The target is the small subunit of bacterial molybdopterin converting factor.

Target sequence: MIQISFFLYNVLADAVGARQIHKTVPEGTPLLEAIQKLASEYPGAFQTLLLPNGDLSNYLKVFVNGRLVGQPDSRKILRDGDAIMLFPAVSGG

Starting nanobody, numbered sequentially along the chain: QVQLQESGGGLVQAGGSLRLSCAASEHIPGLLLMGWFRQAPGKEREFVAAINADGSGTYYADSVKGRFTISRDNAKRTQYLQMSSLKPEDTAVYYCAAFVMTRVGGRPSVYVYWGQGTQVTVSS

The predicted pose of the binder on its target:
Amino acid sequence: MIQISFFLYNVLADAVGARQIHKTVPEGTPLLEAIQKLASEYPGAFQTLLLPNGDLSNYLKVFVNGRLVGQPDSRKILRDGDAIMLFPAVSGG
Amino acid sequence: QVQLQESGGGLVQAGGSLRLSCAASEHIPGLLLMGWFRQAPGKEREFVAAINADGSGTYYADSVKGRFTISRDNAKRTQYLQMSSLKPEDTAVYYCAAFVMTRVGGRPSVYVYWGQGTQVTVSS
């Protein structure tokens, strides 16, 4: 088991009701799977941020330890102590 | 205490350019990212651009890609936002932000320091 931390920003933080969430997940958990599990706990908050197939949408910017992760890298394996920053890309308001 | 000081805002005609600066008052241990956010009246604060403190990457909102460039002078502890091809929709207060990661027993915390903001007004 490893520990990871989500840091939520803007409308995502408001919809979830928290700015940070700490999780314990199995070793070998991919980043995308951890985000999908979090989203299942707050489905209204992530409505446009994940695609119907569960992949990241262009409306969600994901940084792991300060480095941006694109869709090809969403399968990266999380490590103990990873900090995952979730920024919704709000356009228009 | 770390303080961020923004400068370079002002009034400019559409199509024009501005360069924003943000200087940190001291070295920031654990500095992860420096960034710019903006807030127009009646709207929420939105991400504009960010740069890793170690120079590993730059990141942009889709609405500003190709028009804005973020850079950093580490010796001066200063980041810059070069804004070109400005549009009236870019009118906002621009805030500098510093994202700092610390760890206690291996658990990360990410804190954000904000500047006071600088007004950018783009006239049509």

All structures and binding effects described here are computational predictions, not measurements.

## Step 1: Val110Gly

Val110Gly, in the binder's CDR3, is predicted to be strongly deleterious. Valine rests against Phe7 on a strand of the target, whereas the glycine variant cannot be placed on the target reliably. Glycine removes the nonpolar side chain and frees the backbone, and either effect could unsettle the loop. The starting sequence remains the working design.

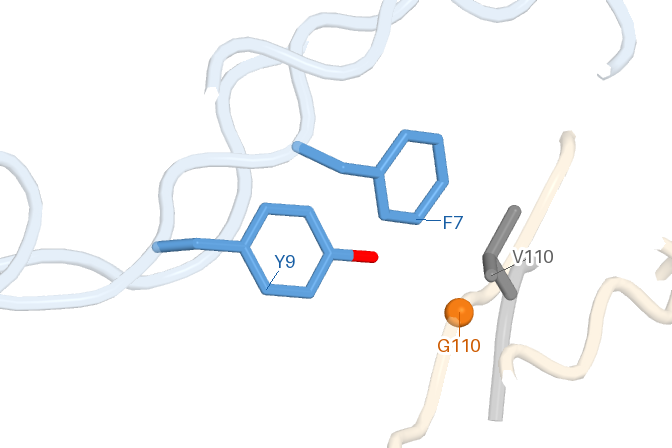
Val110Gly near target Phe7 and Tyr9, with the old side chain in gray, the new one in orange and target residues in blue. The close-ups each come from a single predicted structure, whose polar contacts are dashed; some don't hold up in repeat predictions, and the text doesn't count them.

## Step 2: Leu32Gly/Leu33Pro

The CDR1 pair Leu32Gly/Leu33Pro ranks far worse. Leu32 lies against the target's Asn65 and Gly66, and Leu33 against its Phe63 and Gly66. Without them, no dependable binding geometry emerges. Lost nonpolar surface and an altered loop backbone are both plausible causes, and the two substitutions cannot be judged separately.

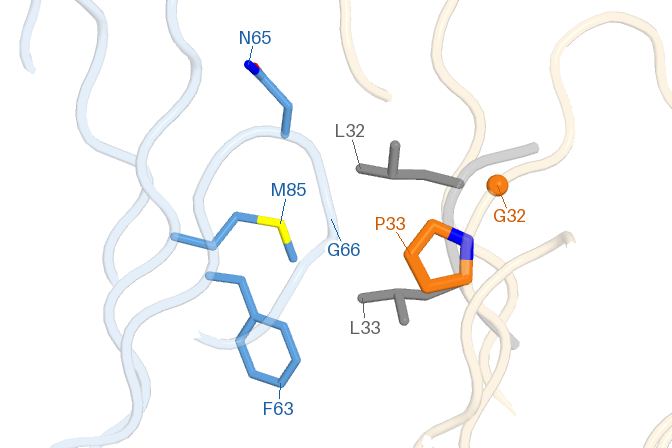
Leu32Gly/Leu33Pro laid onto the earlier design's pose, near target Phe63, Asn65, Gly66 and Met85.

## Step 3: Asp54Ile/Phe99Tyr

With Asp54Ile in CDR2 and Phe99Tyr in CDR3, predicted binding is reduced. Isoleucine cannot replace the salt bridge from Asp54 to target Arg67 and finds no lasting partner. Tyr99 keeps the phenylalanine's contacts with target Tyr9 and Met85 but loses Phe87. The binder also shifts, parting its Glu44 from target Val11 and its Asp62 from target Lys61. The missing charge, the added hydroxyl or both may be responsible.

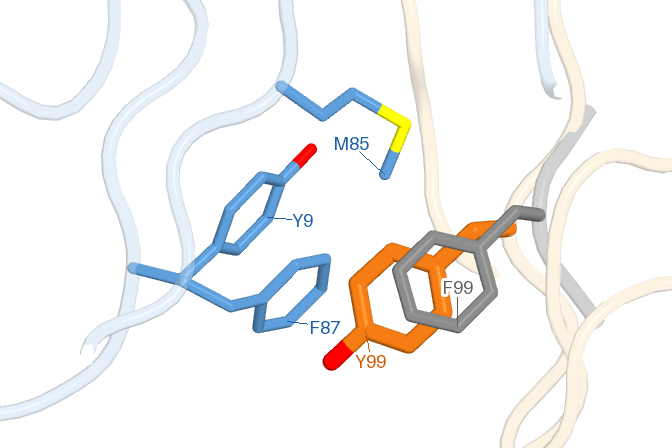
Phe99Tyr beside target Tyr9, Met85 and Phe87.

## Step 4: Ser109Thr/Val110Ile

Ser109Thr/Val110Ile, in CDR3, is expected to give a stronger binder. Thr109, like the serine, only grazes target Phe7. Ile110 keeps the valine's contact with Phe7 and also reaches target Met85. Its extra carbon probably covers more of this hydrophobic patch while preserving the branched shape, although a contribution from threonine cannot be excluded. Both substitutions enter the working design.

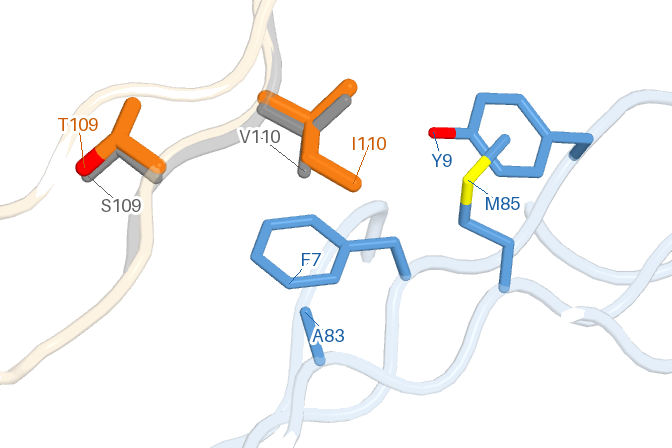
Ser109Thr/Val110Ile with target Phe7, Tyr9, Ala83 and Met85.

## Step 5: Pro108Met

The CDR3 substitution Pro108Met is predicted to bind much worse. Proline sits against the target's Ser5, Phe7 and Ala83, while the methionine variant has no well-defined position on the target. A compact ring that restrains the backbone may suit this surface better than a long, flexible chain. Pro108 is retained.

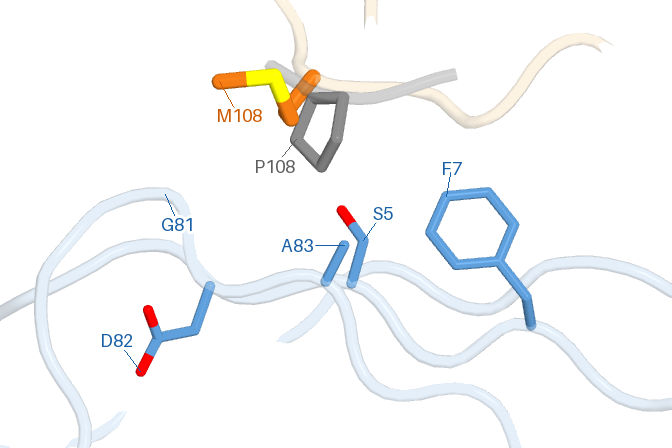
Pro108Met near target Ser5, Phe7, Gly81 and Ala83.

## Step 6: Leu33Ser

Leu33Ser, in CDR1, ranks far below the working design. Leucine meets the aromatic ring of target Phe63, and with serine the modelled complex becomes uncertain. A short, polar side chain presumably leaves that ring poorly covered. Because it is made alone, this substitution shows that position 33 matters independently of its neighbour.

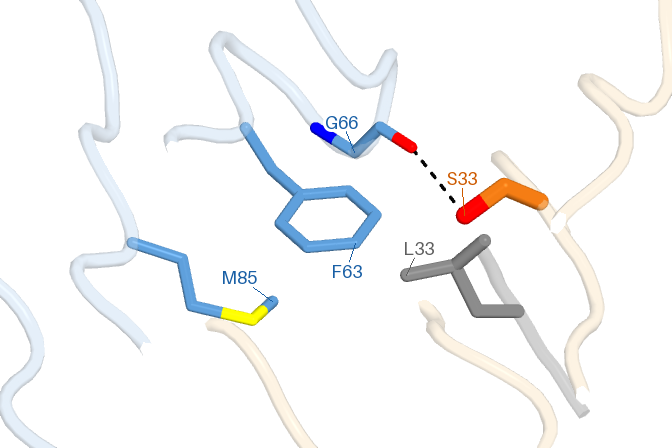
Leu33Ser near target Phe63, Gly66 and Met85.

## Step 7: Asn52Leu/Arg107Gln

Combining Asn52Leu in CDR2 with Arg107Gln in CDR3 greatly reduces predicted binding. In the working design, Asn52 hydrogen-bonds to the backbone of target Gly66, and Arg107 leans on target His22. The variant yields no trustworthy arrangement. A leucine side chain cannot form that hydrogen bond and glutamine has less reach than arginine, but their shares of the loss are unknown.

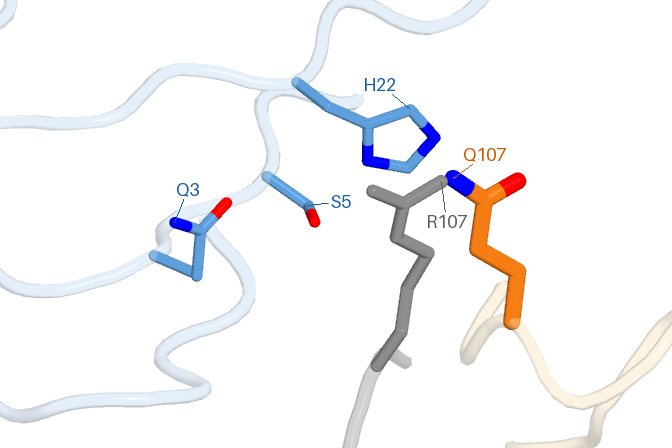
Arg107Gln laid onto the earlier design's pose, near target Gln3, Ser5 and His22.

## Step 8: Leu33Met/Ser56Glu

Leu33Met in CDR1 with Ser56Glu in CDR2 is predicted to be neutral. Methionine preserves the contact with target Phe63, as might be expected of a flexible nonpolar residue close to leucine in size. Glu56 gives up the serine's hydrogen bond to target Arg67 and only brushes that residue. The binder's Asn52 now touches and hydrogen-bonds to Arg67, perhaps in compensation. Neither substitution is carried forward.

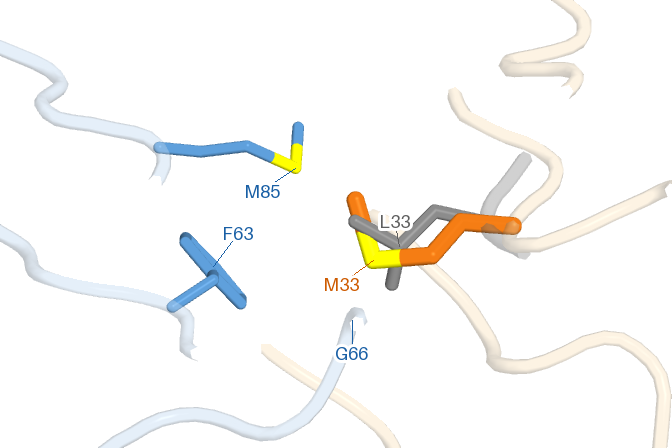
Leu33Met with target Phe63, Gly66 and Met85.

## Step 9: Leu32Tyr/Asp54Ser

Leu32Tyr/Asp54Ser, spanning CDR1 and CDR2, is expected to be a much weaker binder. Where leucine touches target Gly66, tyrosine lies against Asn65, Gly66 and Met85 and hydrogen-bonds to the backbone of the first two. The binder's Phe47 and Ala50 also gain contact with target Phe63, and its Tyr59 bonds to the Gly66 backbone.

However, Ser54 loses the salt bridge to target Arg67, and the hydrogen bonds from binder Asn52 to Gly66 and from binder Ser56 to Arg67 disappear. The new contacts apparently fail to make up for this polar network, though neither substitution can be blamed alone.

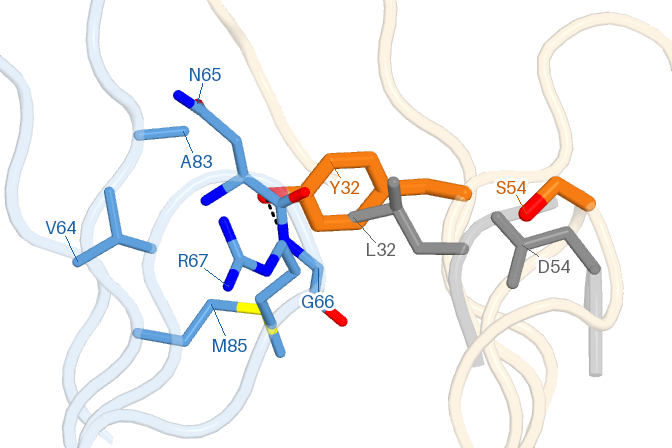
Leu32Tyr/Asp54Ser with target Asn65, Gly66, Arg67 and Met85.

## Step 10: Thr109Asp

Thr109Asp, in CDR3, is predicted to be highly deleterious. Threonine has only marginal contact with target Phe7, yet the aspartate variant has no reliable placement. So light a contact does not explain the result. A negative charge may be costly beside the hydrophobic patch, or it may disturb the loop's shape.

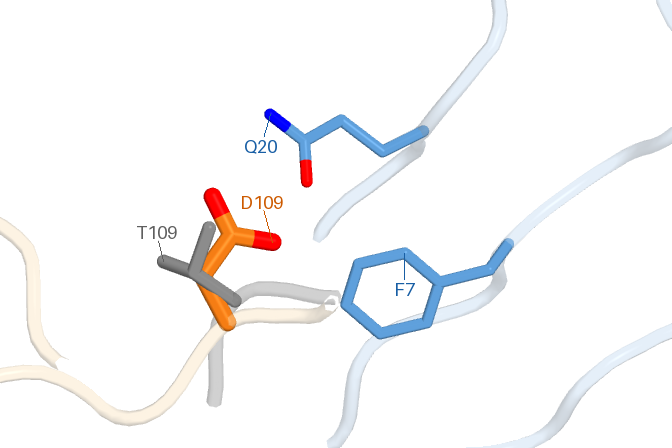
Thr109Asp laid onto the earlier design's pose, near target Phe7 and Gln20.

## Step 11: Tyr59Met

Predicted binding falls sharply with Tyr59Met in CDR2. Tyrosine lies against the target's Phe63 and Leu68. Methionine keeps Phe63 but trades Leu68 for Lys61, Phe87 and Ala89. Touching more residues need not mean fitting better, and the broad, rigid ring probably complements Phe63 and Leu68 in a way that a thin chain cannot.

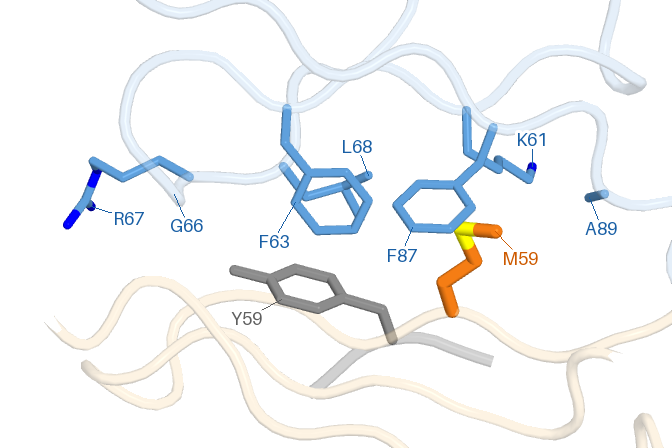
Tyr59Met among target Lys61, Phe63, Leu68, Phe87 and Ala89.

## Step 12: Pro108Ile

Pro108Ile, in CDR3, ranks much worse. Isoleucine touches target Phe7 and Gly81 but lacks the proline's contacts with Ser5 and Ala83. Since both a branched and an unbranched hydrophobic replacement fare badly, this position seems to depend on proline's particular shape or backbone restraint.

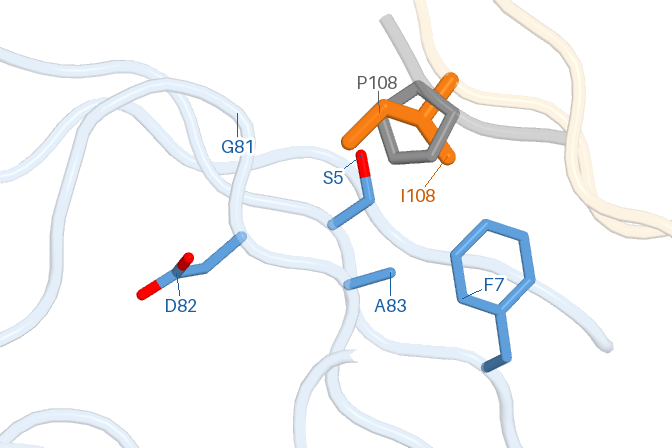
Pro108Ile near target Ser5, Phe7, Gly81 and Ala83.

## Step 13: Asp54Trp/Ser56Glu

The CDR2 pair Asp54Trp/Ser56Glu is predicted to bind worse. Trp54 lies against target Gly66 and Arg67, and the salt bridge to Arg67 passes to Glu56, replacing the serine's hydrogen bond. Binder Leu33 gains target Met85, but binder Asn52 loses its bond to the Gly66 backbone and binder Glu44 leaves target Val11.

Supplying the charge from another position does not appear to be enough. Ser56Glu is tolerated in step 8, which casts suspicion on the bulky tryptophan without isolating its effect.

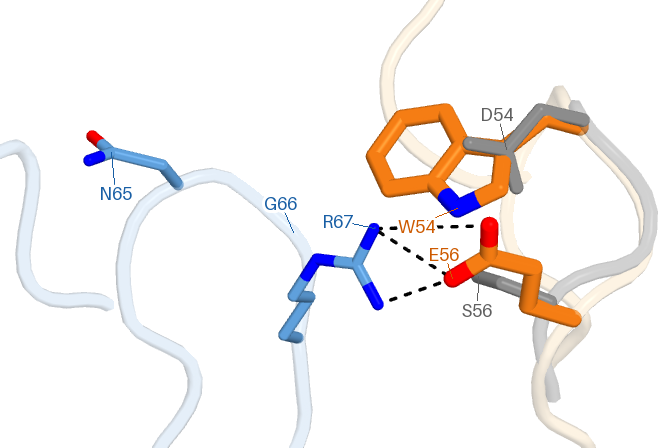
Asp54Trp/Ser56Glu beside target Asn65, Gly66 and Arg67.

## Step 14: Leu33Ile/Arg107Pro

Leu33Ile in CDR1 with Arg107Pro in CDR3 gives a design expected to be far weaker. Ile33 keeps target Phe63 and adds Gly66 and Met85, while Pro107 still touches target His22. The binder's Glu44 even moves away from the like charge of target Asp14. These contacts do not account for the loss. A second proline next to Pro108, or branching close to the backbone at 33, might strain either loop.

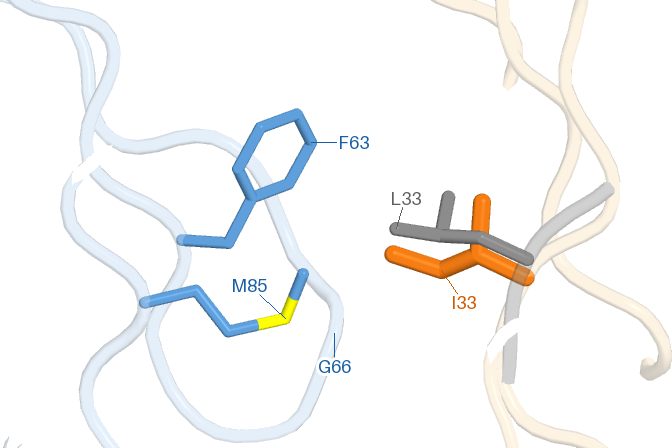
Leu33Ile with target Phe63, Gly66 and Met85.

## Step 15: Thr109Tyr

Thr109Tyr, in CDR3, leaves predicted binding essentially unchanged. Tyrosine skims target Phe7 as threonine does and just reaches target Gln20. The position evidently has room for a large neutral residue, which suggests that aspartate's difficulty in step 10 lies in charge or backbone preference. The working design keeps Thr109.

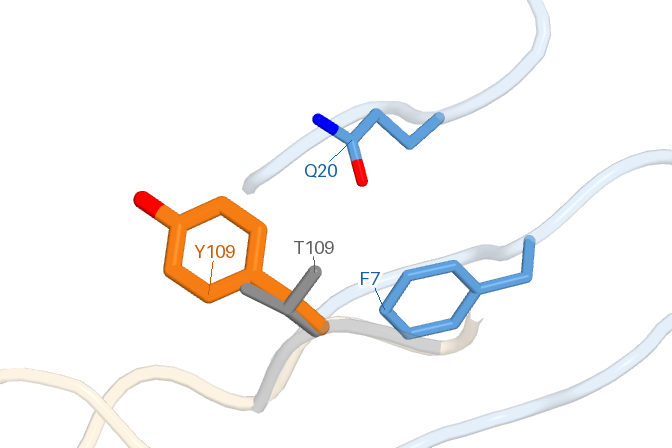
Thr109Tyr near target Phe7 and Gln20.

## Step 16: Leu33Phe/Phe99Arg

Leu33Phe in CDR1 with Phe99Arg in CDR3 is predicted to be severely deleterious. The original residues cover a largely hydrophobic surface of the target, Leu33 at Phe63 and Phe99 at Tyr9, Met85 and Phe87. The variant cannot be positioned with any certainty. Burying arginine's charge there is likely to be costly, and the larger ring at 33 may add crowding.

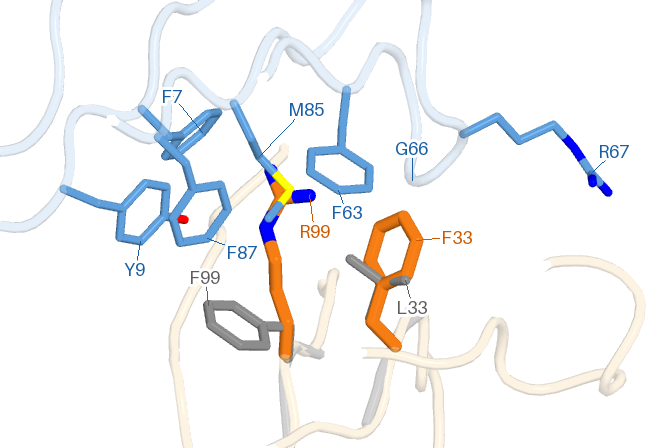
Leu33Phe/Phe99Arg laid onto the earlier design's pose, near target Tyr9, Phe63, Met85 and Phe87.

## Step 17: Val112Asp

With Val112Asp in CDR3, predicted binding is improved. Valine scarcely reaches target Tyr9, whereas aspartate forms a salt bridge with target Arg19. The binder's framework also gains contacts: Phe37 touches target Asn10, Arg45 hydrogen-bonds to it, and Phe47 meets target Lys61. An underused nonpolar residue thus becomes a charge partner, which may also help seat the framework. Asp112 joins the working design.

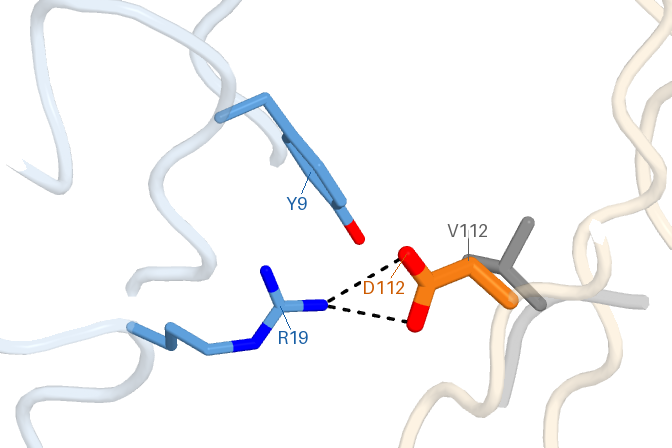
Val112Asp with target Tyr9 and Arg19.

## Step 18: Leu33Phe

Leu33Phe, now made alone in CDR1, ranks worse. The ring retains target Phe63 and adds Gly66 and Met85, and binder Tyr59 gains target Arg67. But the framework contacts acquired in step 17 are lost, with binder Arg45 now bonding to target Asn10 through a backbone hydrogen bond instead. The larger side chain seems to gain locally at the expense of the wider fit, and Leu33 stays.

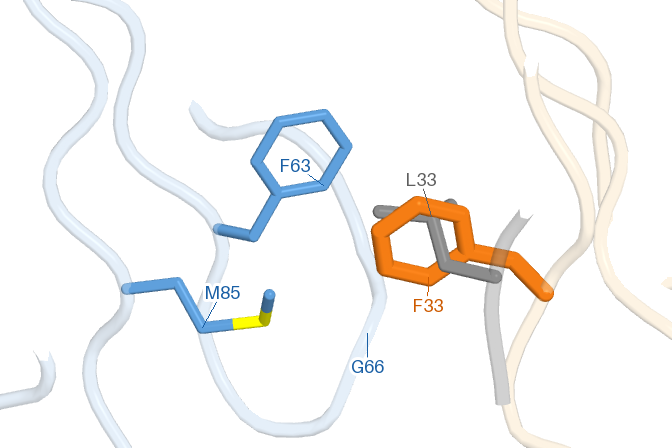
Leu33Phe with target Phe63, Gly66 and Met85.

## Step 19: Asp112Trp

The CDR3 substitution Asp112Trp is predicted to bind far worse. Tryptophan lies against target Tyr9 and Arg19 but cannot form the salt bridge. Binder Phe37 and Arg45 lose their contacts with target Asn10, and binder Phe47 loses target Phe87. Taken with the valine result, this suggests that a small acid suits the position better than nonpolar surface does.

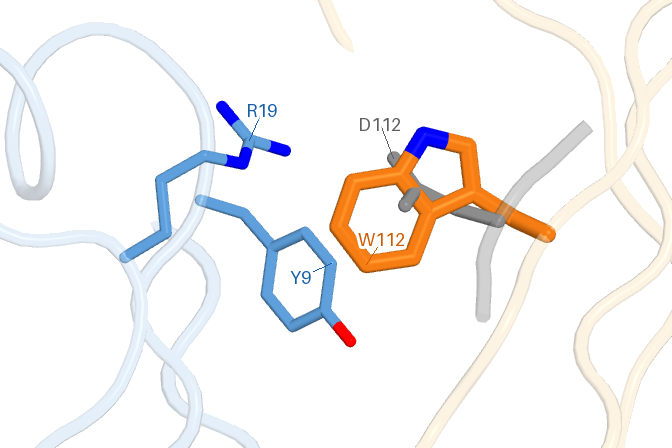
Asp112Trp with target Tyr9 and Arg19.

## The resulting design

The best design is that of step 17, carrying Ser109Thr/Val110Ile/Val112Asp. It ranks far better than the starting nanobody, and its interface is modelled with confidence.

Final sequence: QVQLQESGGGLVQAGGSLRLSCAASEHIPGLLLMGWFRQAPGKEREFVAAINADGSGTYYADSVKGRFTISRDNAKRTQYLQMSSLKPEDTAVYYCAAFVMTRVGGRPTIYDYWGQGTQVTVSS

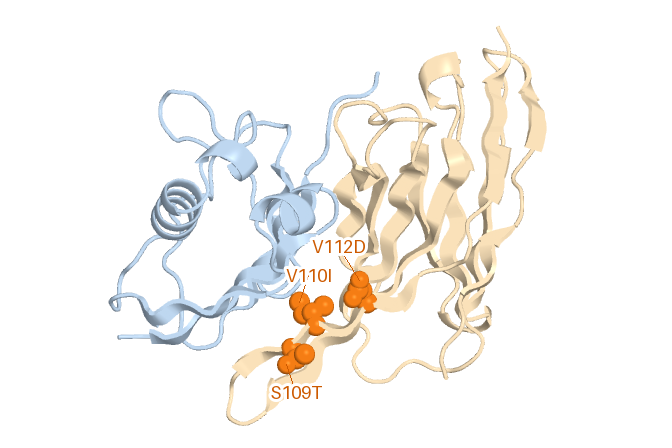
The whole final complex, with the target in pale blue, the binder in pale orange and the side chains that differ from the start as orange spheres.

## What the predictions favor

The predictions favor close-fitting nonpolar side chains over the target's exposed strands. On the binder, that means Pro108 against target Ser5, Phe7 and Ala83, Ile110 against Phe7 and Met85, and an aromatic Tyr59 against Phe63 and Leu68. Position 33 suits leucine, or possibly methionine, against target Phe63, with serine apparently too small or polar and phenylalanine too large. Binder Phe99, over target Tyr9, Met85 and Phe87, and binder Leu32, at target Asn65 and Gly66, are also worth keeping, though they are only replaced in paired substitutions.

Around this core, the predictions favor short acids facing the target's arginines, with Asp112 at Arg19 and Asp54 at Arg67. Binder Asn52 and Ser56 complete the hydrogen bonding to target Gly66 and Arg67. The support for Asp112 is direct, while that for the CDR2 residues comes from paired substitutions. Position 109 accepts neutral side chains of quite different sizes.

The changes to avoid are removing the side chain at 110, replacing Pro108, placing an acid at 109 and exchanging the salt bridges for bulk. Added contacts at one position are a poor guide to predicted binding when established ones are lost elsewhere.